# Reading a minibinder's interface with a MaoC family dehydratase

The binder covers an exposed strand edge and the neighbouring loops of a MaoC family dehydratase N-terminal domain-containing protein from Streptomyces. All structures and binding outcomes here are computed, and none has been measured.

Target sequence: MPRKEIVGYQLPGFSVVVERDPLRFFARTIGDLRPVCHEPAAAHAAGYPDLLVPPTYLFSLEMRRPDAYRALALLGANLRSALHAGETFTYHRQCFAGDRLDFDLKITDYTEKREGKLGLLQRTATVTRLGKPVAELTNVLAVKWDGAA

Starting minibinder, 73 residues: RTRRLRNVKALSLGDIYIPPDPENPDQDIEVDEDDDDNVTLSYRLAGILVTITYVDASDNPAVRALLALADRQ

In silico complex, binder last:
Amino acid sequence: MPRKEIVGYQLPGFSVVVERDPLRFFARTIGDLRPVCHEPAAAHAAGYPDLLVPPTYLFSLEMRRPDAYRALALLGANLRSALHAGETFTYHRQCFAGDRLDFDLKITDYTEKREGKLGLLQRTATVTRLGKPVAELTNVLAVKWDGAA
Amino acid sequence: RTRRLRNVKALSLGDIYIPPDPENPDQDIEVDEDDDDNVTLSYRLAGILVTITYVDASDNPAVRALLALADRQ
Repeated sequence: MPRKEIVGYQLPGFSVVVERDPLRFFARTIGDLRPVCHEPAAAHAAGYPDLLVPPTYLFSLEMRRPDAYRALALLGANLRSALHAGETFTYHRQCFAGDRLDFDLKITDYTEKREGKLGLLQRTATVTRLGKPVAELTNVLAVKWDGAA
Repeated sequence: RTRRLRNVKALSLGDIYIPPDPENPDQDIEVDEDDDDNVTLSYRLAGILVTITYVDASDNPAVRALLALADRQ
């Protein structure tokens, strides 16, 4: 399969319920110590139904899918030769602990640079809650190919 | 319109949080506002470019504060 034919590939749907303790751990890891991300009472006092999800956490949730690197496997790429190069988040609604989030992931672009030595694989997830838009997540993986054209 | 916050170590404005990046402790944060009031910010964290867009942000106080802060620089 020509590598560009991966564009349009749809992964199976993936759902997760946002849990407090993994959210707290993520927030602490990135240095986000705001009480609304850690203490339910503080979140409630701010008018939130539960802990506020930090903006970049949705990508870590999407990566919990068991098939997160299936597109690399379809390309014949070595996982050790791929690096995350960029993350884009487009938010329509905030989300919170307790939410059930649905992720639909699709390969939306593939380009090559450096005479085919570098592939840029773009993956876009649509995140919904009860059928309503929450966010779109776009990830770019940089794939190093072994010098062969 | 593109604006820039200079020498940012970390930023916390309401719902907006930009973590410190030990690899780039004084980075510039690019902030772009388009004609539909979508506001995009971009920063680096551990070698990864992170871009966040807030759709139709005219009534988002944190985003308005971010733009005001950027305008002063």

The binder's sixth strand pairs with the target's E87 to Y91, while its residues 14 to 19 lie against target I30 to R34 and reach Y48 and Q94. Each design changes the current lead, initially the starting sequence, and its changes carry forward only if it becomes the new lead.

## The paired strand and the target's R34 loop

Binder V50 packs on target F89, while binder T53 pairs its backbone with target F89 and Y91 and rests on T90. How do V50Y and T53L together affect binding? They are predicted to erode it severely, and no reliable pose emerges. Both remove β-branched residues, which favor strands, and tyrosine may be too bulky here.

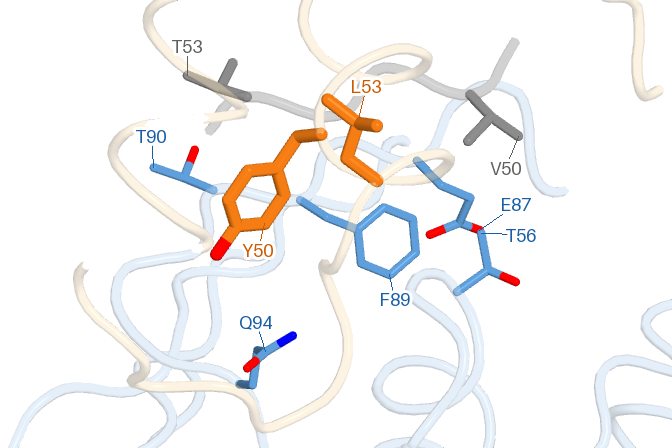
V50Y and T53L laid onto the earlier pose near target E87, F89 and T90, with old side chains gray, new ones orange and target residues blue. Dashes in these pictures mark polar contacts in a single prediction; the text counts only contacts that most of the models share.

Binder Y17 packs on target G31 and D32 and hydrogen-bonds to the G31 backbone. Would you expect Y17F to bind less well? No, predicted binding is comparable. Phenylalanine loses the hydrogen bond but keeps the packing and adds target R34, which may compensate.

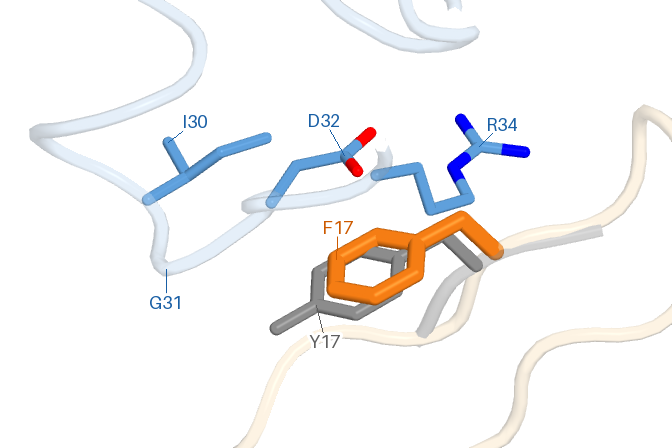
Y17F with target I30, G31, D32 and R34.

Binder S12 only grazes target R34. Is S12A beneficial? Yes, predicted binding improves, and this design becomes the current lead. Alanine packs on R34, probably because a methyl group suits the nonpolar stretch of arginine's side chain.

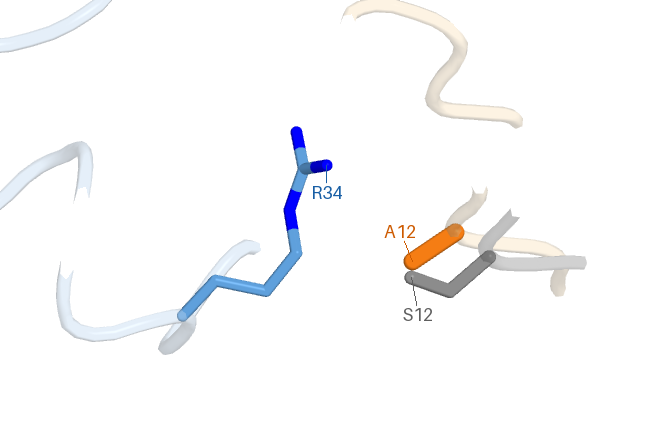
S12A beside target R34.

## The loops around the strand

Binder A12 now rests on target R34, and binder V55 packs on target Y91 and H92, with a backbone bond to Y91. Are A12V and V55A bad news? Yes, modelled binding suffers. Valine still meets R34, but A55 loses the Y91 packing, a possible cause. Binder D15 also trades packing on target Q94 for hydrogen bonds to R34 and Y48.

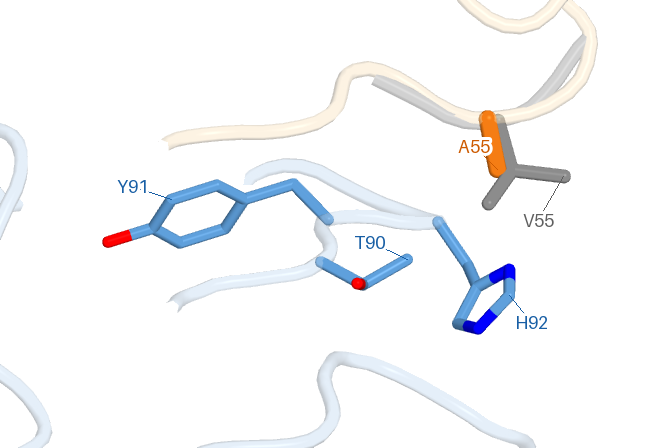
V55A with target T90, Y91 and H92.

Binder P19 brushes target I30. If P19I accompanies V55A, which trims the side chain against target Y91 and H92, does binding drop? Yes, steeply in the prediction, with no dependable pose. Proline may hold its loop in shape, though it is not changed alone.

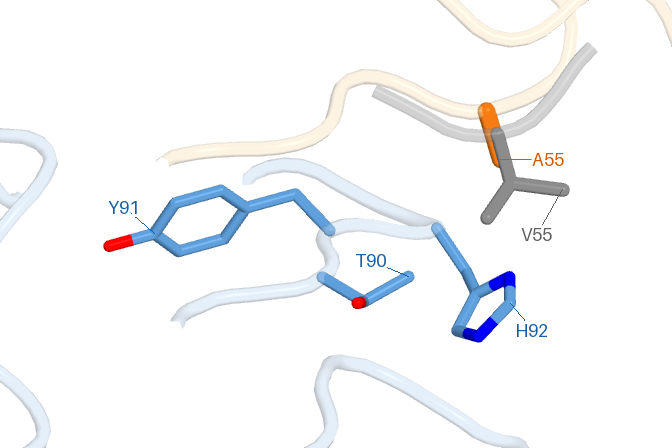
V55A beside target T90, Y91 and H92.

Binder L13 skims target R34, and binder I52 packs on target P55, F89 and Y91. What do L13A and I52L do to binding? They weaken it in the model. A13 still skims R34, but the new leucine keeps only F89, suggesting that isoleucine's shape fits better. Packing on target Y91 also passes from binder V55 to Y54.

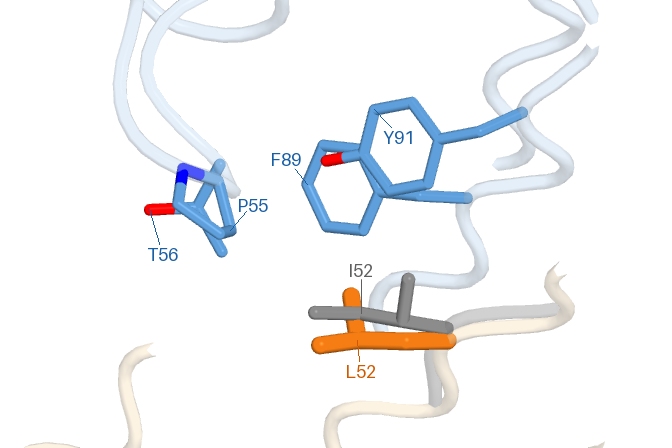
I52L with target P55, T56, F89 and Y91.

In the current lead, binder Y17 packs on target I30, G31 and D32 and hydrogen-bonds to their backbone. Would you anticipate weaker binding from Y17F in this setting? Yes, weaker binding is predicted. The ring keeps its packing and adds R34, but the hydrogen bonds vanish. They are more extensive here than in the starting design, which may explain why the same change now costs something.

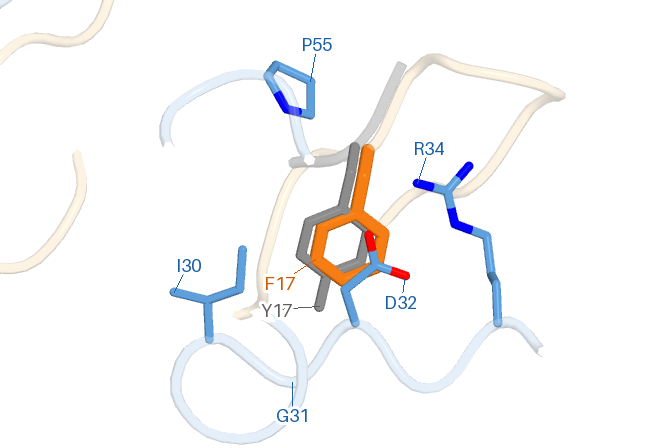
Y17F with target I30, G31, D32, R34 and P55.

## Along the target's edge strand

Binder A12 packs on target R34, L13 grazes it, and binder I48 lies on target G86. Do A12Q, L13R and I48S help? No, together they are predicted to be detrimental. Q12 still packs on R34, R13 finds no lasting contact, and S48 hydrogen-bonds to the target's H84 backbone. That bond may be a poor trade for nonpolar cover over G86.

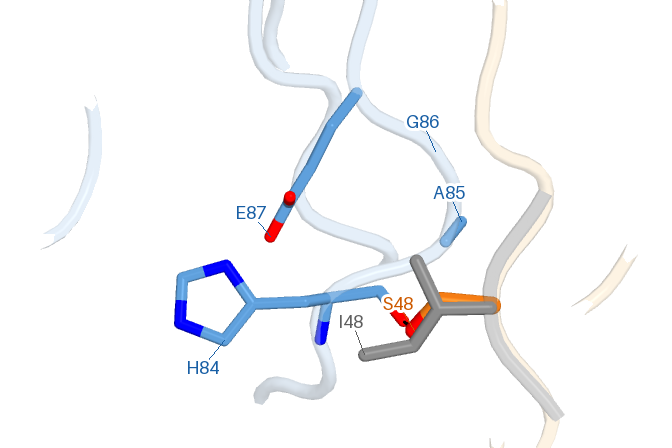
I48S with target H84, A85, G86 and E87.

Binder V50 sits against target F89. Is V50H alone bad news? Yes, predicted binding suffers badly, and the model cannot place the binder with confidence. As with tyrosine earlier, a larger ring with polar atoms probably fits poorly where compact valine sits.

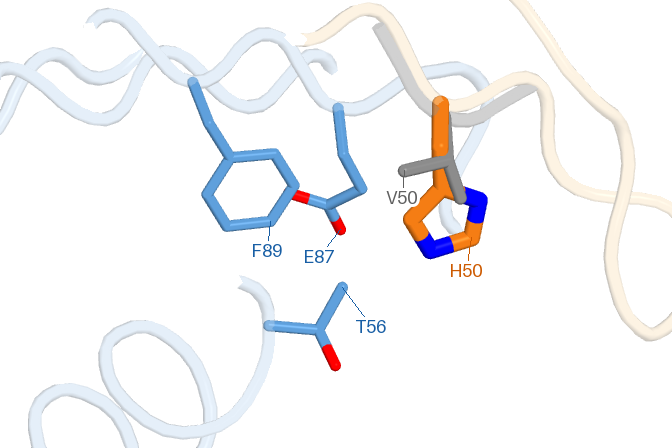
V50H with target T56, E87 and F89.

Binder A12 touches target R34, binder D15 packs on target L52 and Q94 and hydrogen-bonds to Q94, and binder V55 meets target Y91 and H92. With A12Q, D15Q and V55D, does binding drop? Yes, the prediction falls. Q12 keeps R34, Q15 retains only packing on Q94, and D55 gains a hydrogen bond to H92 but leaves Y91. Binder Y17 also loses its bond to target D32. These scattered losses may outweigh the gain.

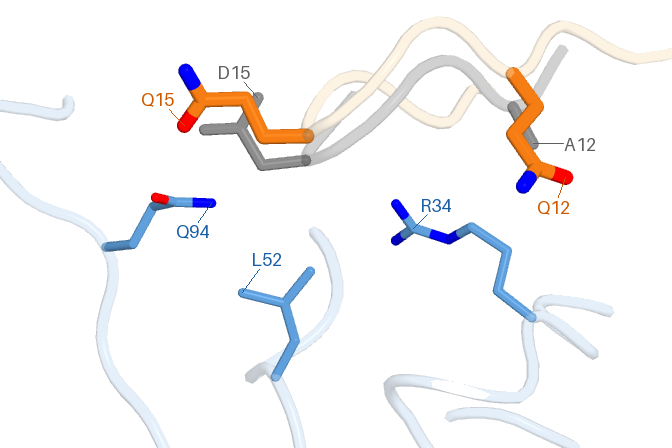
D15Q and A12Q with target R34, L52 and Q94.

Binder I48 covers target G86, binder T51 pairs with target E87 and F89 and packs on T88, and binder A70, in the helix, has no steady target contact. How do I48V, T51S and A70L change binding? They boost it in the model, and all three enter the current lead. The smaller V48 and S51 keep the old contacts, and L70 stays off the interface. Binder L49 gains a backbone bond to target A85 and Y17 reaches target P55, while binder V55 loses its Y91 packing. Longer strand pairing may explain the gain, but no single change can be credited.

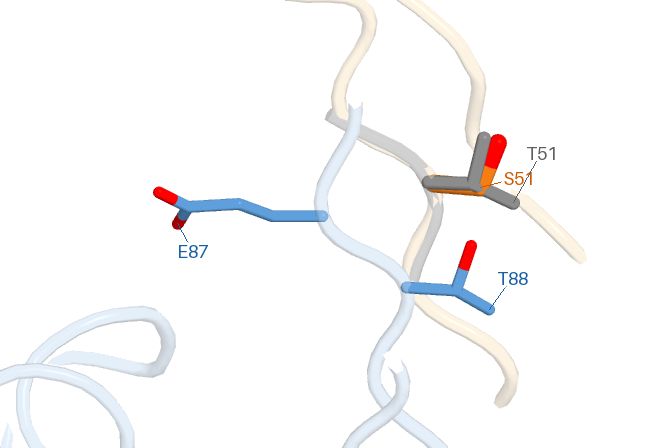
T51S with target E87 and T88.

Binder I52 packs on target P55, F89 and Y91, and binder T53 pairs with the strand beside target T90. Should I52K with T53S bind less well? Yes, far weaker binding is expected, with no trustworthy pose. Lysine plausibly puts a charge into a hydrophobic patch, and serine favors strands less than threonine does.

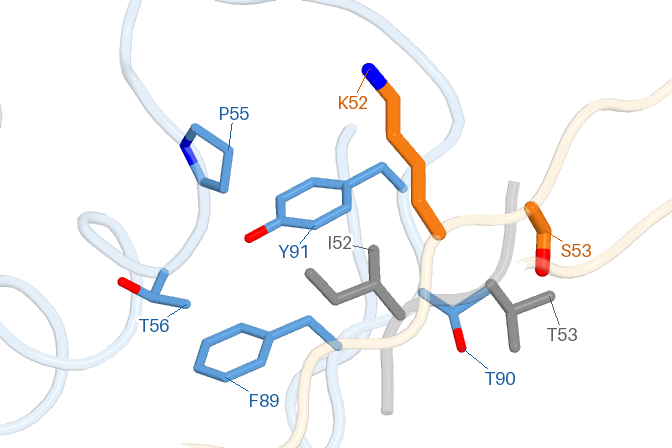
I52K and T53S with target P55, T56, F89, T90 and Y91.

## The binder's third strand and its surroundings

Binder I16 grazes target R34, binder P20 grazes target I30, and binder V55 packs on target H92 with a backbone bond to Y91. Are I16V, P20S and V55I beneficial? No, they are predicted to be strongly detrimental. I55 adds packing on T90 and Y91, but S20 leaves I30, and binder I52 loses target P55. V16 remains marginal. These modest shifts do not explain so large a fall.

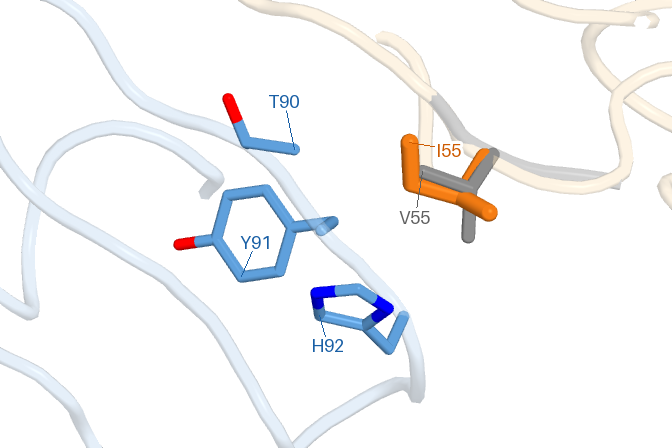
V55I with target T90, Y91 and H92.

Is I16A alone bad news, given binder I16's faint contact with target R34? Yes, modelled binding suffers greatly. Alanine still grazes R34, while neighbouring Y17 loses target P55. Isoleucine may support the binder's own fold and so position Y17.

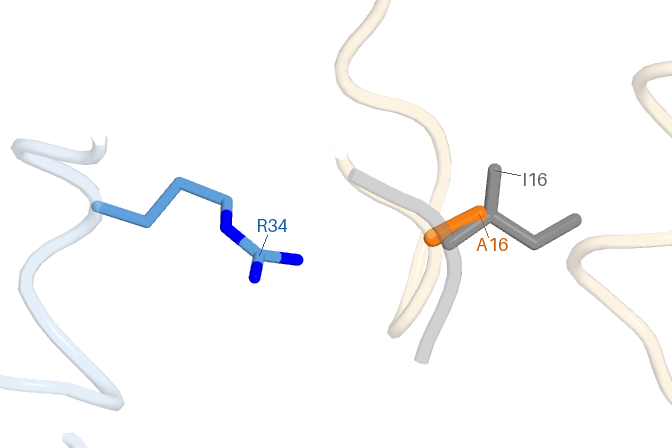
I16A beside target R34.

Next to that marginal I16, binder Y17 hydrogen-bonds to the backbone of target I30 to D32 and packs on target I30, D32 and P55. Does binding drop with I16M and Y17I? Yes, it falls sharply in the prediction. M16 still only brushes R34, I17 loses the hydrogen bonds and I30, and binder A12 stops packing on R34. Both the missing hydroxyl and altered support from position 16 could contribute.

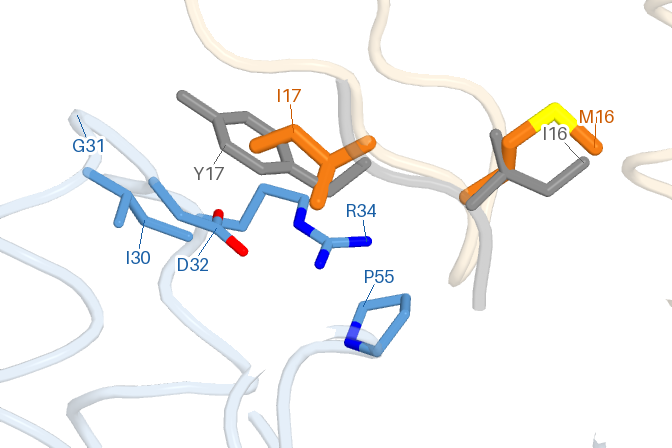
Y17I and I16M with target I30, G31, D32, R34 and P55.

## The sixth strand and its exit loop

Binder D15 packs on and hydrogen-bonds to target Q94, while binder S51 and T53 pair with the target strand over T88 and T90. What do D15N, S51L and T53Y do to binding? They are predicted to erode it heavily, leaving no convincing pose. Larger side chains may crowd the strand, though the lost charge at 15 could also matter.

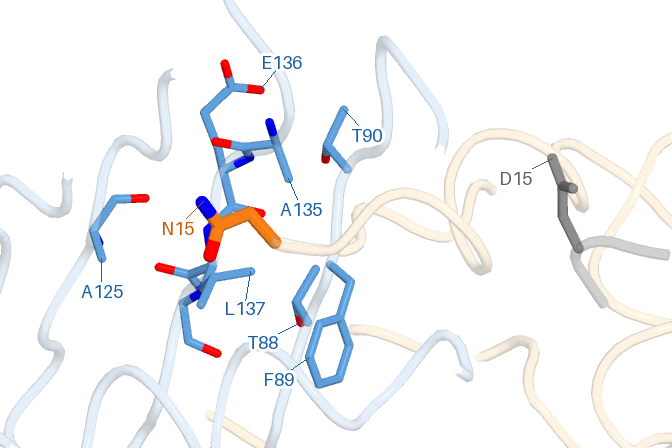
D15N in the variant laid onto the earlier pose, with target residues including T88, F89, T90 and L137.

Binder L49 pairs its backbone with target A85 and E87, and binder Y54 lightly touches target P55 and Y91. Would you anticipate poorer binding from L49F and Y54P? No, better binding is predicted, and both join the current lead. F49 keeps the pairing, and P54 grazes Y91. Binder V55 gains packing on target Y91 and R93 but loses its backbone bond, while binder Y17 loses target P55 and binder I52 loses Y91. Proline may reshape the loop usefully, but its effect is not separated from phenylalanine's.

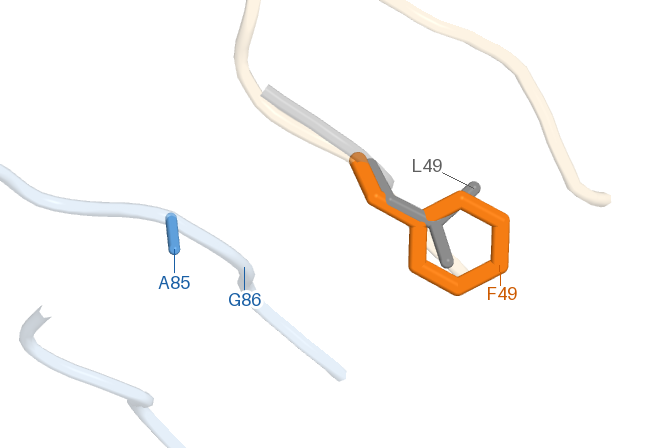
L49F with target A85 and G86.

Binder V50 rests on target F89, and binder P54 skims target Y91. Can V50A with P54D be called beneficial? No, predicted binding is far worse, and no pose is credible. Alanine may leave F89 poorly covered, while aspartate adds charge and frees the loop.

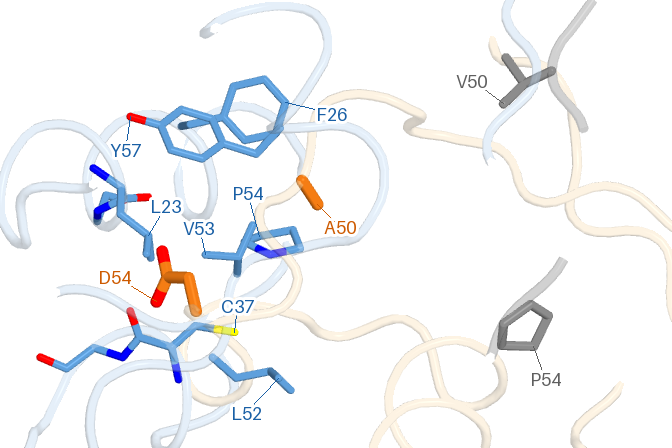
V50A and P54D laid onto the earlier pose, with target residues including F26, L52, P54 and Y57.

## What the target's surface asks for

The best design carries S12A, I48V, L49F, T51S, Y54P and A70L. It is predicted to bind far better than the start, with a confidently modelled interface.

Final sequence: RTRRLRNVKALALGDIYIPPDPENPDQDIEVDEDDDDNVTLSYRLAGVFVSITPVDASDNPAVRALLALLDRQ

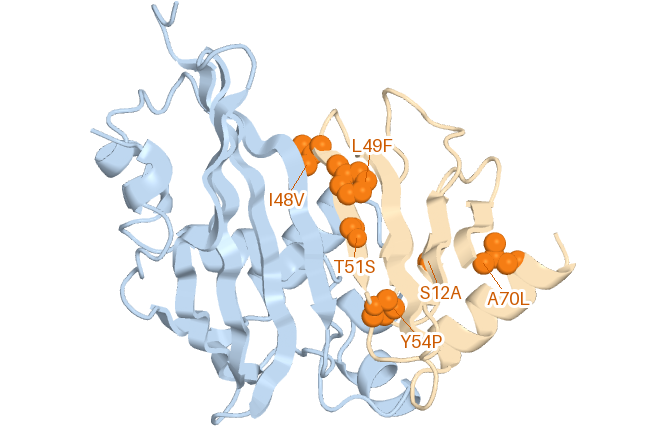
The final complex, with the target pale blue, the binder pale orange and side chains that differ from the start as orange spheres.

The predictions favor a binder strand whose residues 49, 51 and 53 pair with target A85, E87, F89 and Y91. Along it, they favor branched hydrophobic side chains: binder V48 over target G86, V50 against F89, and I52 against target P55 and F89. Small hydroxyl-bearing residues suit binder positions 51 and 53, and the exit loop does well with P54 followed by V55 against target Y91 to R93.

At the target's loops, the predictions favor binder A12 against R34, D15 at Q94, and Y17 for its hydrogen bonds to the I30 to D32 backbone. Binder I16 is worth keeping despite its slight contact.

Designs fare worst with valine replaced at 50 or isoleucine at 16. They also fare badly with a charge at 52, bulk at 53, or proline lost at 19 or 20, although those warnings come only from combined changes.